Biochemist: The site on this DUF1795 domain-containing protein from Bacteroidota mixes aromatic rings, small polar side chains and charged groups, spread over strands, loops and a helix. How can an 83-residue minibinder cover the greasy parts without stranding the polar ones?

The target is: MRNIKAFLLVLSLLATTGFYSCKTTSGPATSQTKTAVPTDPLQLLKVNYNSPWLGITVADKKITKVKTLNHFKESNFSSTPDSVSTEMLMDGVALSDSILNVLNKLIDEKKFWELEDNYGAPEGLRFYPYTISVERNEKIKTVTFRSNPSYGLAPSGFTAIQKFLEEMK

The starting binder is: MEEERRRERLRREAEERFRVLQAILERGGPEGLEEYAYEESENPDPRRREDIEDFLHGRYGDKDPKAYERIMERLAEERARRR

A model of the two together, with the target as the first chain:
């Protein structure tokens, strides 16, 4: 009963105050606060994933995926390529708010903010680097997994976010 | 000419090593590759472990990264089990 009345009053007050800054595509010409106030938190979500052969960036409600192609001459018997090129798999493809909300929830469900900064092999040893960076609500965290089979696996939360990003179309 | 023949021989030897590792992987998976690192020894040969990693990265990393990652996960599990 009281919630229904409070809800209607809140809607009326919001309608009369009019979200001076929210509902207009062009605010008052002289108002500088229009240009300085972000209106959509999903617009500010940034996620960056990097591996030796794949980079994925989610920013501005868009996804970009870049594949790394390693080139080896026949005389090169090492794991270090002779040259490297890139292939754009996705170039700023728009993402729905629905998909972005799933990603946002996954980051919390997998407790990304509570992960350690580093996992896997120590620096100075041989490894293959994987990173996930998340920027949200003016907070940024980067988690690094230095992959080496002798030094364990990435945490399941890291892997779950990685797989979600890799599977985004 | 002798230098060219030496380079060609080294290349053939590298290719033969990778064929052997491919056959081991196909027969016994990542667990079979780790067993190969212990062949005739009580402890893993670090050189064989590096060869296995180079083989997996070179053969799968560029062409099928998802397969590479699955194989490396199983290899990590096997190495942890043998620890």
């Amino acid at each position: 009963m009281r919630n229904i009345k409070a809800f209607l009053l809140v809607l009326s007050l919001l309608a009369t105050t009019g979200f001076y800054s929210c509902k207009t595509t062009s605010g008052p010409a002289t108002s500088q606060t229009k240009t300085a106030v972000p209106t959509d938190p999903l617009q500010l979500l940034k996620v960056n994933y990097n591996s030796p052969w794949l980079g994925i960036t989610v920013a501005d409600k868009k996804i970009t995926k870049v594949k790394t192609l390693n080139h080896f001459k026949e005389s090169n018997f090492s794991s270090t390529p002779d040259s490297v090129s890139t292939e754009m798999l996705m170039d700023g493809v728009a993402l729905s708010d629905s998909i972005l909300n799933v990603l946002n929830k996954l980051i919390d469900e997998k407790k990304f903010w509570e992960l350690e900064d580093n996992y896997g092999a120590p620096e100075g040893l041989r490894f293959y680097p994987y990173t996930i960076s998340v920027e949200r609500n003016e907070k940024i965290k980067t988690v690094t997994f230095r992959s080496n089979p002798s030094y364990g696996l990435a945490p399941s939360g890291f892997t779950a976010i990685q797989k979600f990003l890799e599977e985004m179309k | 000419m002798e230098e060219e023949r030496r380079r060609e021989r080294l290349r053939r030897e590298a290719e033969e090593r990778f064929r052997v590792l491919q056959a081991i992987l196909e027969r016994g998976g990542p667990e079979g590759l780790e067993e190969y690192a212990y062949e005739e020894s009580e402890n893993p040969d670090p050189r064989r472990r590096e060869d296995i990693e180079d083989f997996l990265h070179g053969r799968y990393g560029d062409k099928d990264p998802k397969a590479y990652e699955r194989i490396m996960e199983r290899l990590a599990e096997e190495r942890a089990r043998r620890r």

Structural biologist: Every structure and binding effect discussed here is computed, and none is measured. At the start, the binder's third helix meets target Arg126, Tyr128 and Asn70, while its fourth spans target Trp53, Tyr130, Pro149 and Leu153. Each variant is compared with the reference, the best design so far.

Biochemist: What does binder His57 to Val do, in the third helix?

Structural biologist: Predicted affinity rises sharply, making this the reference. Histidine rests against target Tyr128; valine keeps that contact and adds target Ser79. A compact, nonpolar side chain probably fits beside the ring with less cost for shedding water. Elsewhere, binder Glu50 reaches target Arg126, and binder Asp62 loses a hydrogen bond to target Asn70.

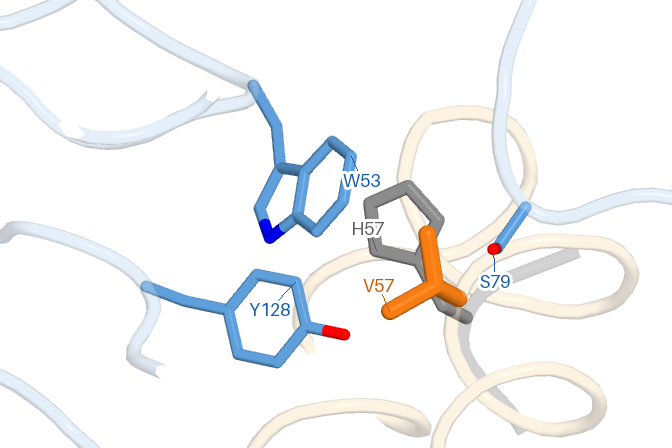
Binder His57 to Val beside target Trp53, Ser79 and Tyr128, with the old side chain gray, the new one orange and target residues blue. Throughout, dashed lines are the polar contacts of just the one model drawn; the text counts only contacts that most of the models share.

Biochemist: And binder Arg59 to Leu together with Arg79 to Leu?

Structural biologist: The pair is expected to reduce affinity greatly. In the reference, Arg59 only grazes target Asn76, whereas Arg79, in the fourth helix, lies against target Pro149 and hydrogen-bonds to Ser150. Leucine cannot make that bond, but the variant has no reliable docked position, and neither mutation can be singled out.

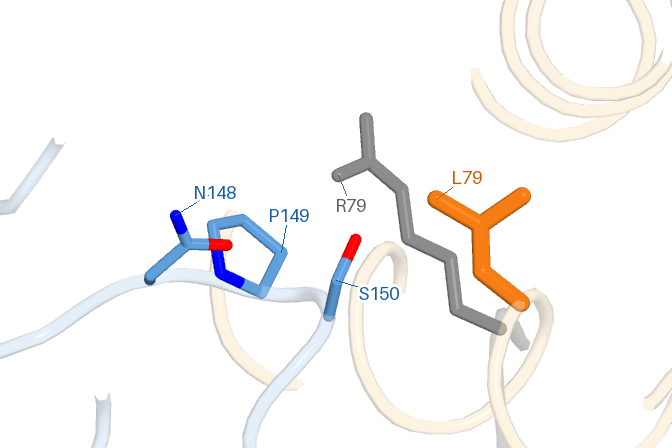
Binder Arg79 to Leu, overlaid on the reference pose, near target Asn148, Pro149 and Ser150.

Biochemist: What about Glu50 to Asp with Gly61 to Gln, both in the binder's third helix?

Structural biologist: Predicted affinity falls steeply. Where Glu50 simply touches target Arg126, aspartate forms a salt bridge and a backbone hydrogen bond. Gly61 hardly meets target Trp53; glutamine leans on it and hydrogen-bonds to target Asn70. However, binder Glu69 loses its hold on target Tyr130, which may outweigh those gains.

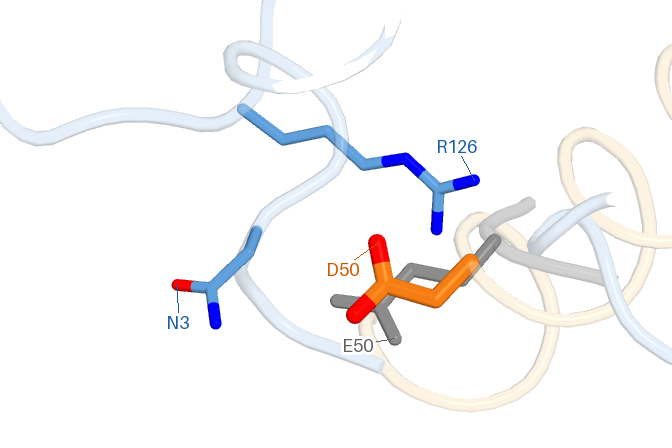
Binder Glu50 to Asp with target Asn3 and Arg126.

Biochemist: In the binder's fourth helix, what of Pro65 to Leu plus Glu69 to Thr?

Structural biologist: There is a large drop in predicted affinity. Pro65 normally sits against target Trp53, and Glu69 hydrogen-bonds to target Tyr130 and Gln162. Threonine may be too short to replace it, and losing proline could alter the start of the helix. With the variant's placement uncertain, both ideas remain guesses.

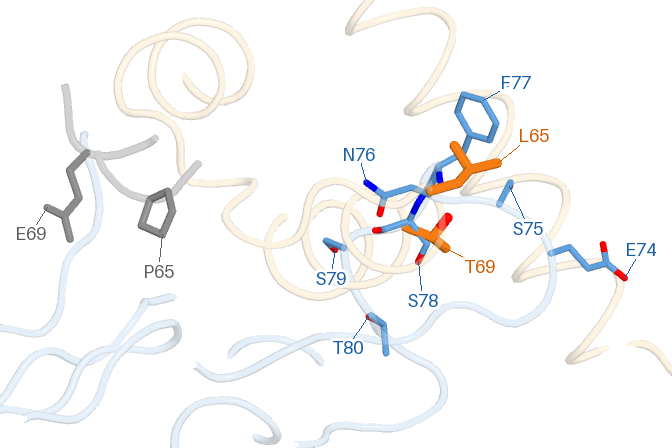
Binder Pro65 to Leu and Glu69 to Thr, overlaid on the reference pose, with target residues Glu74 through Thr80 drawn.

Biochemist: How does binder Gly58 to Tyr fare?

Structural biologist: It is expected to enhance affinity, and it joins Val57 in the reference. Glycine offers a backbone hydrogen bond to target Asn76; tyrosine instead nestles against target Phe72 and Phe77. Covering these loop aromatics with another ring plausibly explains the gain. Binder Arg11 also reaches target Ser75, while binder Glu50 slips from target Arg126.

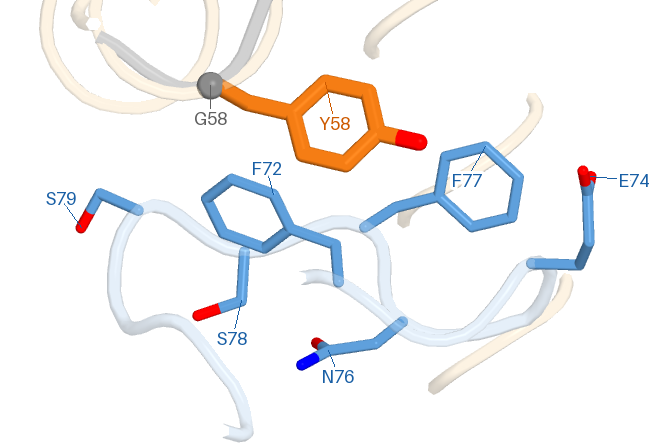
Binder Gly58 to Tyr among target Phe72, Asn76, Phe77 and neighboring loop residues.

Biochemist: And binder Gly61 to Val?

Structural biologist: Predicted affinity falls, so glycine stays. Valine makes fuller contact with target Trp53, and the first helix gains contacts too, but binder Asp54 loses its hydrogen bond to target Ser79, and binder Arg11 leaves target Ser75. Considering the glutamine variant as well, I suspect a side chain here shifts how the binder sits.

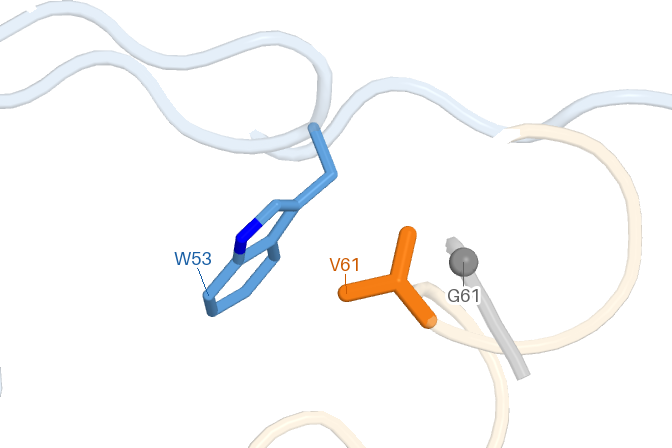
Binder Gly61 to Val beside target Trp53.

Biochemist: What happens with Lys66 to His in the binder's fourth helix?

Structural biologist: This mutation is expected to reduce affinity substantially. Lys66 has no consistent partner on the target, and the histidine variant cannot be placed with confidence. The contacts do not explain this result.

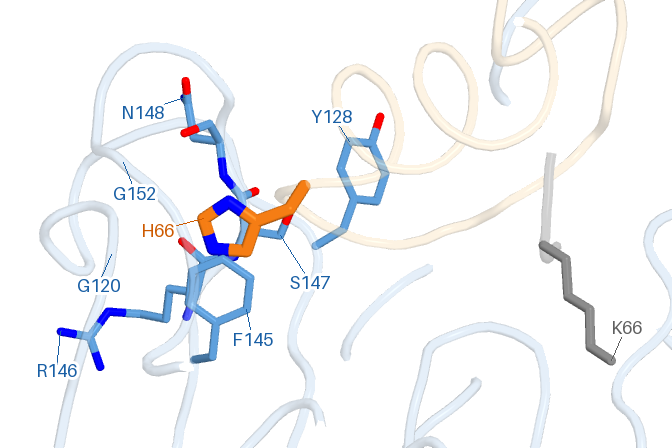
Binder Lys66 to His, overlaid on the reference pose, with target residues including Tyr128, Phe145 and Ser147.

Biochemist: And Tyr68 to Thr in that same helix?

Structural biologist: Predicted affinity falls a long way. Tyrosine lies against target Trp53, whereas threonine makes no lasting contact, presumably lacking the reach and broad face to cover an indole ring. Binder Met72 picks up target Tyr128, but binder Val57 and Asp54 lose contacts with target Ser79.

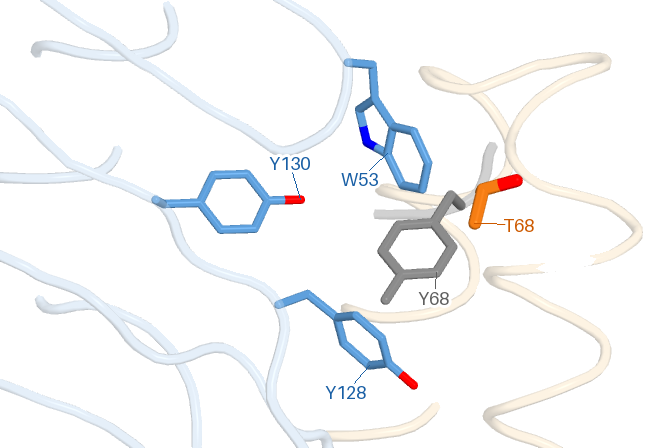
Binder Tyr68 to Thr near target Trp53, Tyr128 and Tyr130.

Biochemist: Suppose binder Glu50 to Asp is paired with binder Glu77 to Phe?

Structural biologist: Predicted affinity rises, and both mutations enter the reference. Asp50 turns a glancing contact with target Arg126 into a salt bridge and a backbone hydrogen bond. In the fourth helix, phenylalanine settles against target Leu153, a nonpolar partner that glutamate only brushes. Either could supply the gain. The result does suggest that Gln61 was the liability in the earlier pairing, although the reference has since changed.

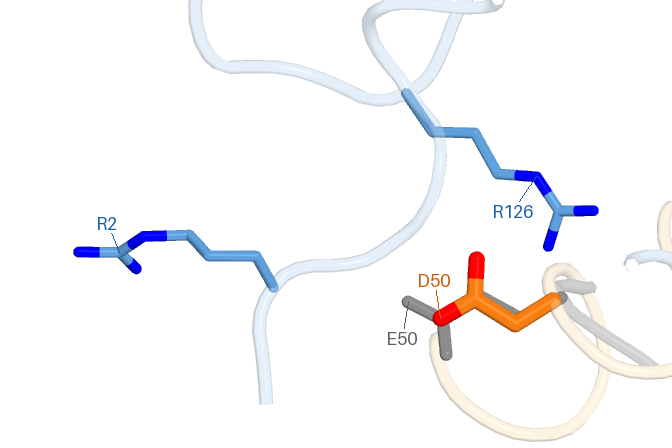
Binder Glu50 to Asp with target Arg2 and Arg126.

Biochemist: What about Glu73 to Gln, also in the binder's fourth helix?

Structural biologist: Predicted affinity is essentially unchanged, and the reference keeps glutamate. Both side chains rest on target Leu153, so their similar shape seems to matter more than the charge.

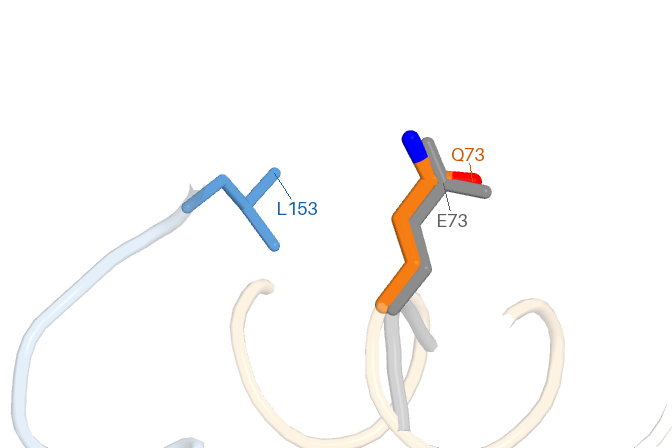
Binder Glu73 to Gln beside target Leu153.

Biochemist: And binder Asp62 to Glu, in the third helix?

Structural biologist: It is expected to reduce affinity markedly. Both acids touch target Leu69 and Asn70 and hydrogen-bond to the Asn70 backbone. Binder Phe18 loses target Ser78, perhaps because the longer side chain nudges the binder, but so small a difference hardly accounts for the loss.

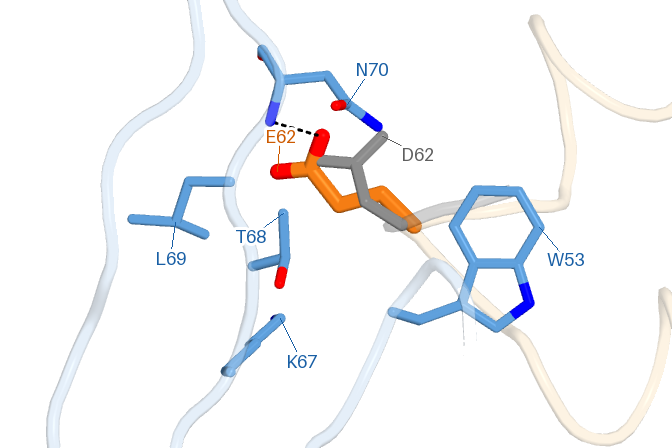
Binder Asp62 to Glu near target Trp53, Lys67, Thr68, Leu69 and Asn70.

Biochemist: What do binder Glu53 to Ala and Asp54 to Pro do together?

Structural biologist: Predicted affinity falls heavily. Both acids form salt bridges with target Arg126, and Asp54 also hydrogen-bonds to target Ser79. Those bonds disappear, leaving alanine against target Tyr128 and proline against Arg126. Binder Asp51 takes up a salt bridge with the arginine, apparently without compensating. Proline may also distort the third helix, so the causes cannot be separated.

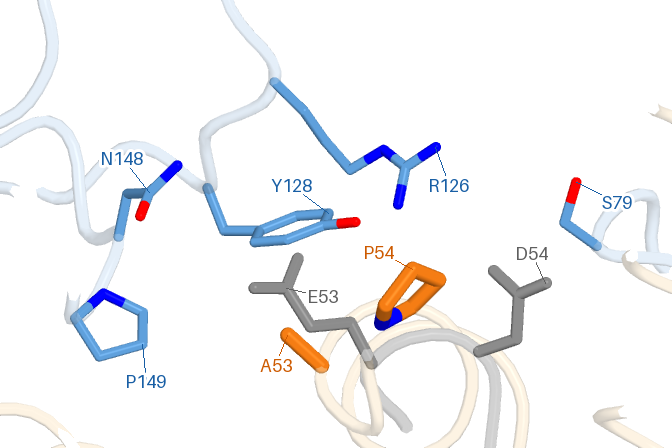
Binder Glu53 to Ala and Asp54 to Pro, with target residues including Ser79, Arg126 and Tyr128.

Biochemist: How about Lys63 to Leu, further along that helix?

Structural biologist: The predicted loss of affinity is large. Lysine only skims target Asn70 and Phe72, and leucine finds no regular partner. The first helix rearranges its contacts, with binder Arg11 leaving target Ser75 and Phe77. Any effect may be indirect, and the cause is unclear.

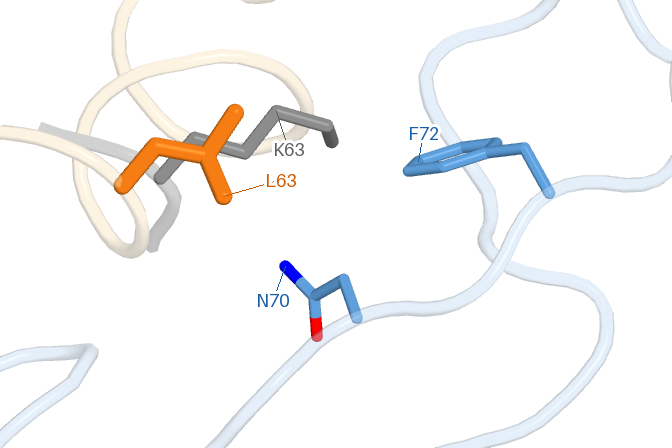
Binder Lys63 to Leu near target Asn70 and Phe72.

Biochemist: And binder Asp54 to Gly by itself?

Structural biologist: That is expected to reduce affinity considerably. Glycine remains near target Ser79 and Arg126 but gives up the hydrogen bond and salt bridge, and binder Glu53 loses its bridge to Arg126 too. Asp54 therefore seems to organize this polar patch, though glycine could also loosen the helix.

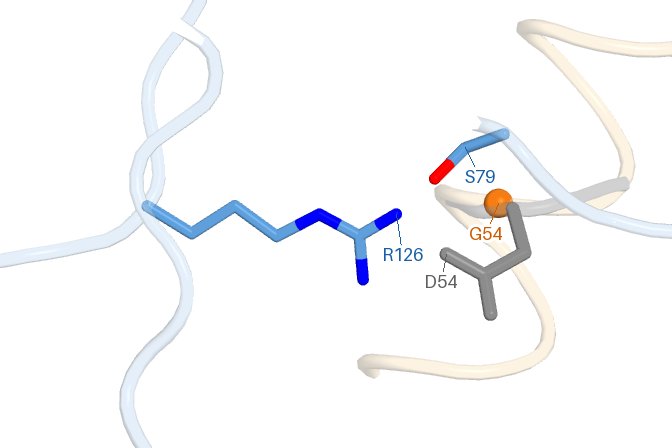
Binder Asp54 to Gly with target Ser79 and Arg126.

Biochemist: What does binder Glu69 to Phe do?

Structural biologist: Predicted affinity falls sharply. Glutamate sits near target Glu166, a like charge, yet hydrogen-bonds to target Tyr130 and Gln162. Phenylalanine removes that repulsion and contacts target Tyr130, Phe145 and Gln162, but cannot make those bonds. They appear to be worth more than the added nonpolar surface, which also fits the threonine variant.

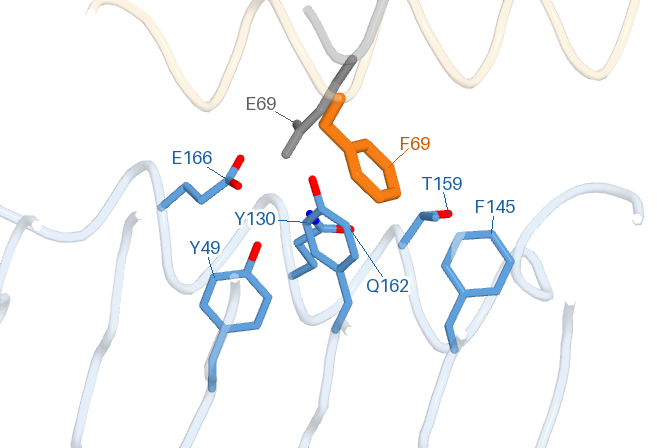
Binder Glu69 to Phe among target residues including Tyr130, Phe145, Gln162 and Glu166.

Biochemist: And Ala14 to Asp, in the binder's first helix, with Arg79 to Asn?

Structural biologist: Together they are expected to reduce affinity greatly. Like alanine, Asp14 only grazes the loop around target Phe77, but it brings a charge near that ring. The shorter Asn79 loses the hydrogen bond to target Ser150 and scarcely reaches Pro149. Both variants lacking binder Arg79 fare poorly, though each carries a second mutation.

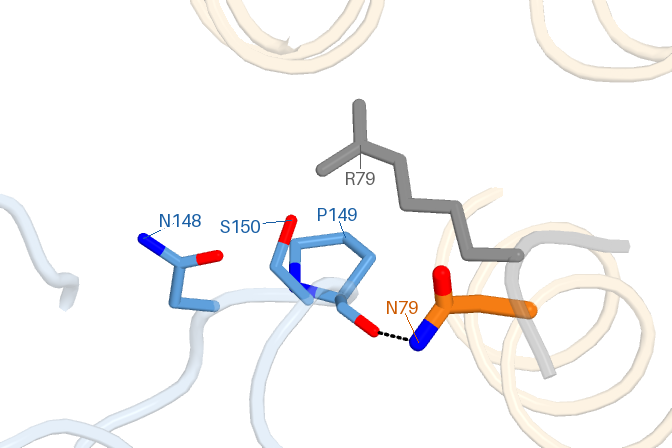
Binder Arg79 to Asn near target Asn148, Pro149 and Ser150.

Biochemist: Which design comes out best overall?

Structural biologist: The one carrying Glu50 to Asp, His57 to Val, Gly58 to Tyr and Glu77 to Phe. Its predicted affinity is far above the start's, and its interface is modelled with confidence.

Its sequence is: MEEERRRERLRREAEERFRVLQAILERGGPEGLEEYAYEESENPDPRRRDDIEDFLVYRYGDKDPKAYERIMERLAFERARRR

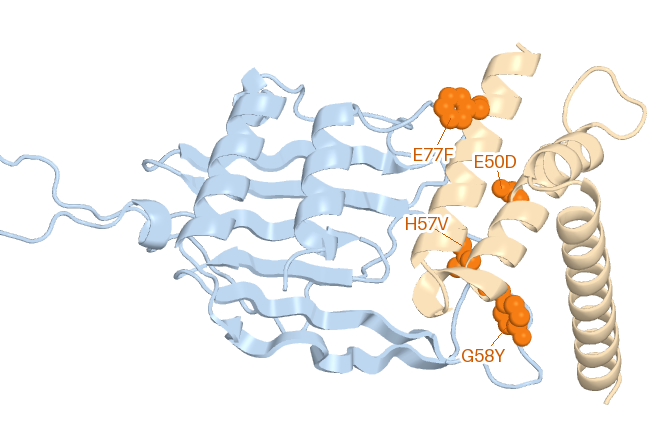
The whole final complex, with the target pale blue, the binder pale orange and side chains that differ from the start as orange spheres.

Biochemist: So what does this target want from a binder?

Structural biologist: The predictions favor matching each patch's chemistry. On the nonpolar side, that means compact Val57 against target Tyr128, aromatic Tyr58 against target Phe72 and Phe77, and Tyr68 beside Pro65 on target Trp53. The fourth helix covers target Pro149 and Leu153, with binder Phe77 possibly helping and position 73 accepting glutamate or glutamine.

On the polar side, they favor binder Asp50, Glu53 and Asp54 around target Arg126, the short Asp62 at the target's Asn70 backbone, Glu69 bonding to target Tyr130 and Gln162, and probably Arg79 reaching target Ser150. They disfavor adding bulk at binder Gly61, trading those hydrogen bonds for nonpolar contact, and assuming that binder Lys63 and Lys66 are free to change because they touch so little.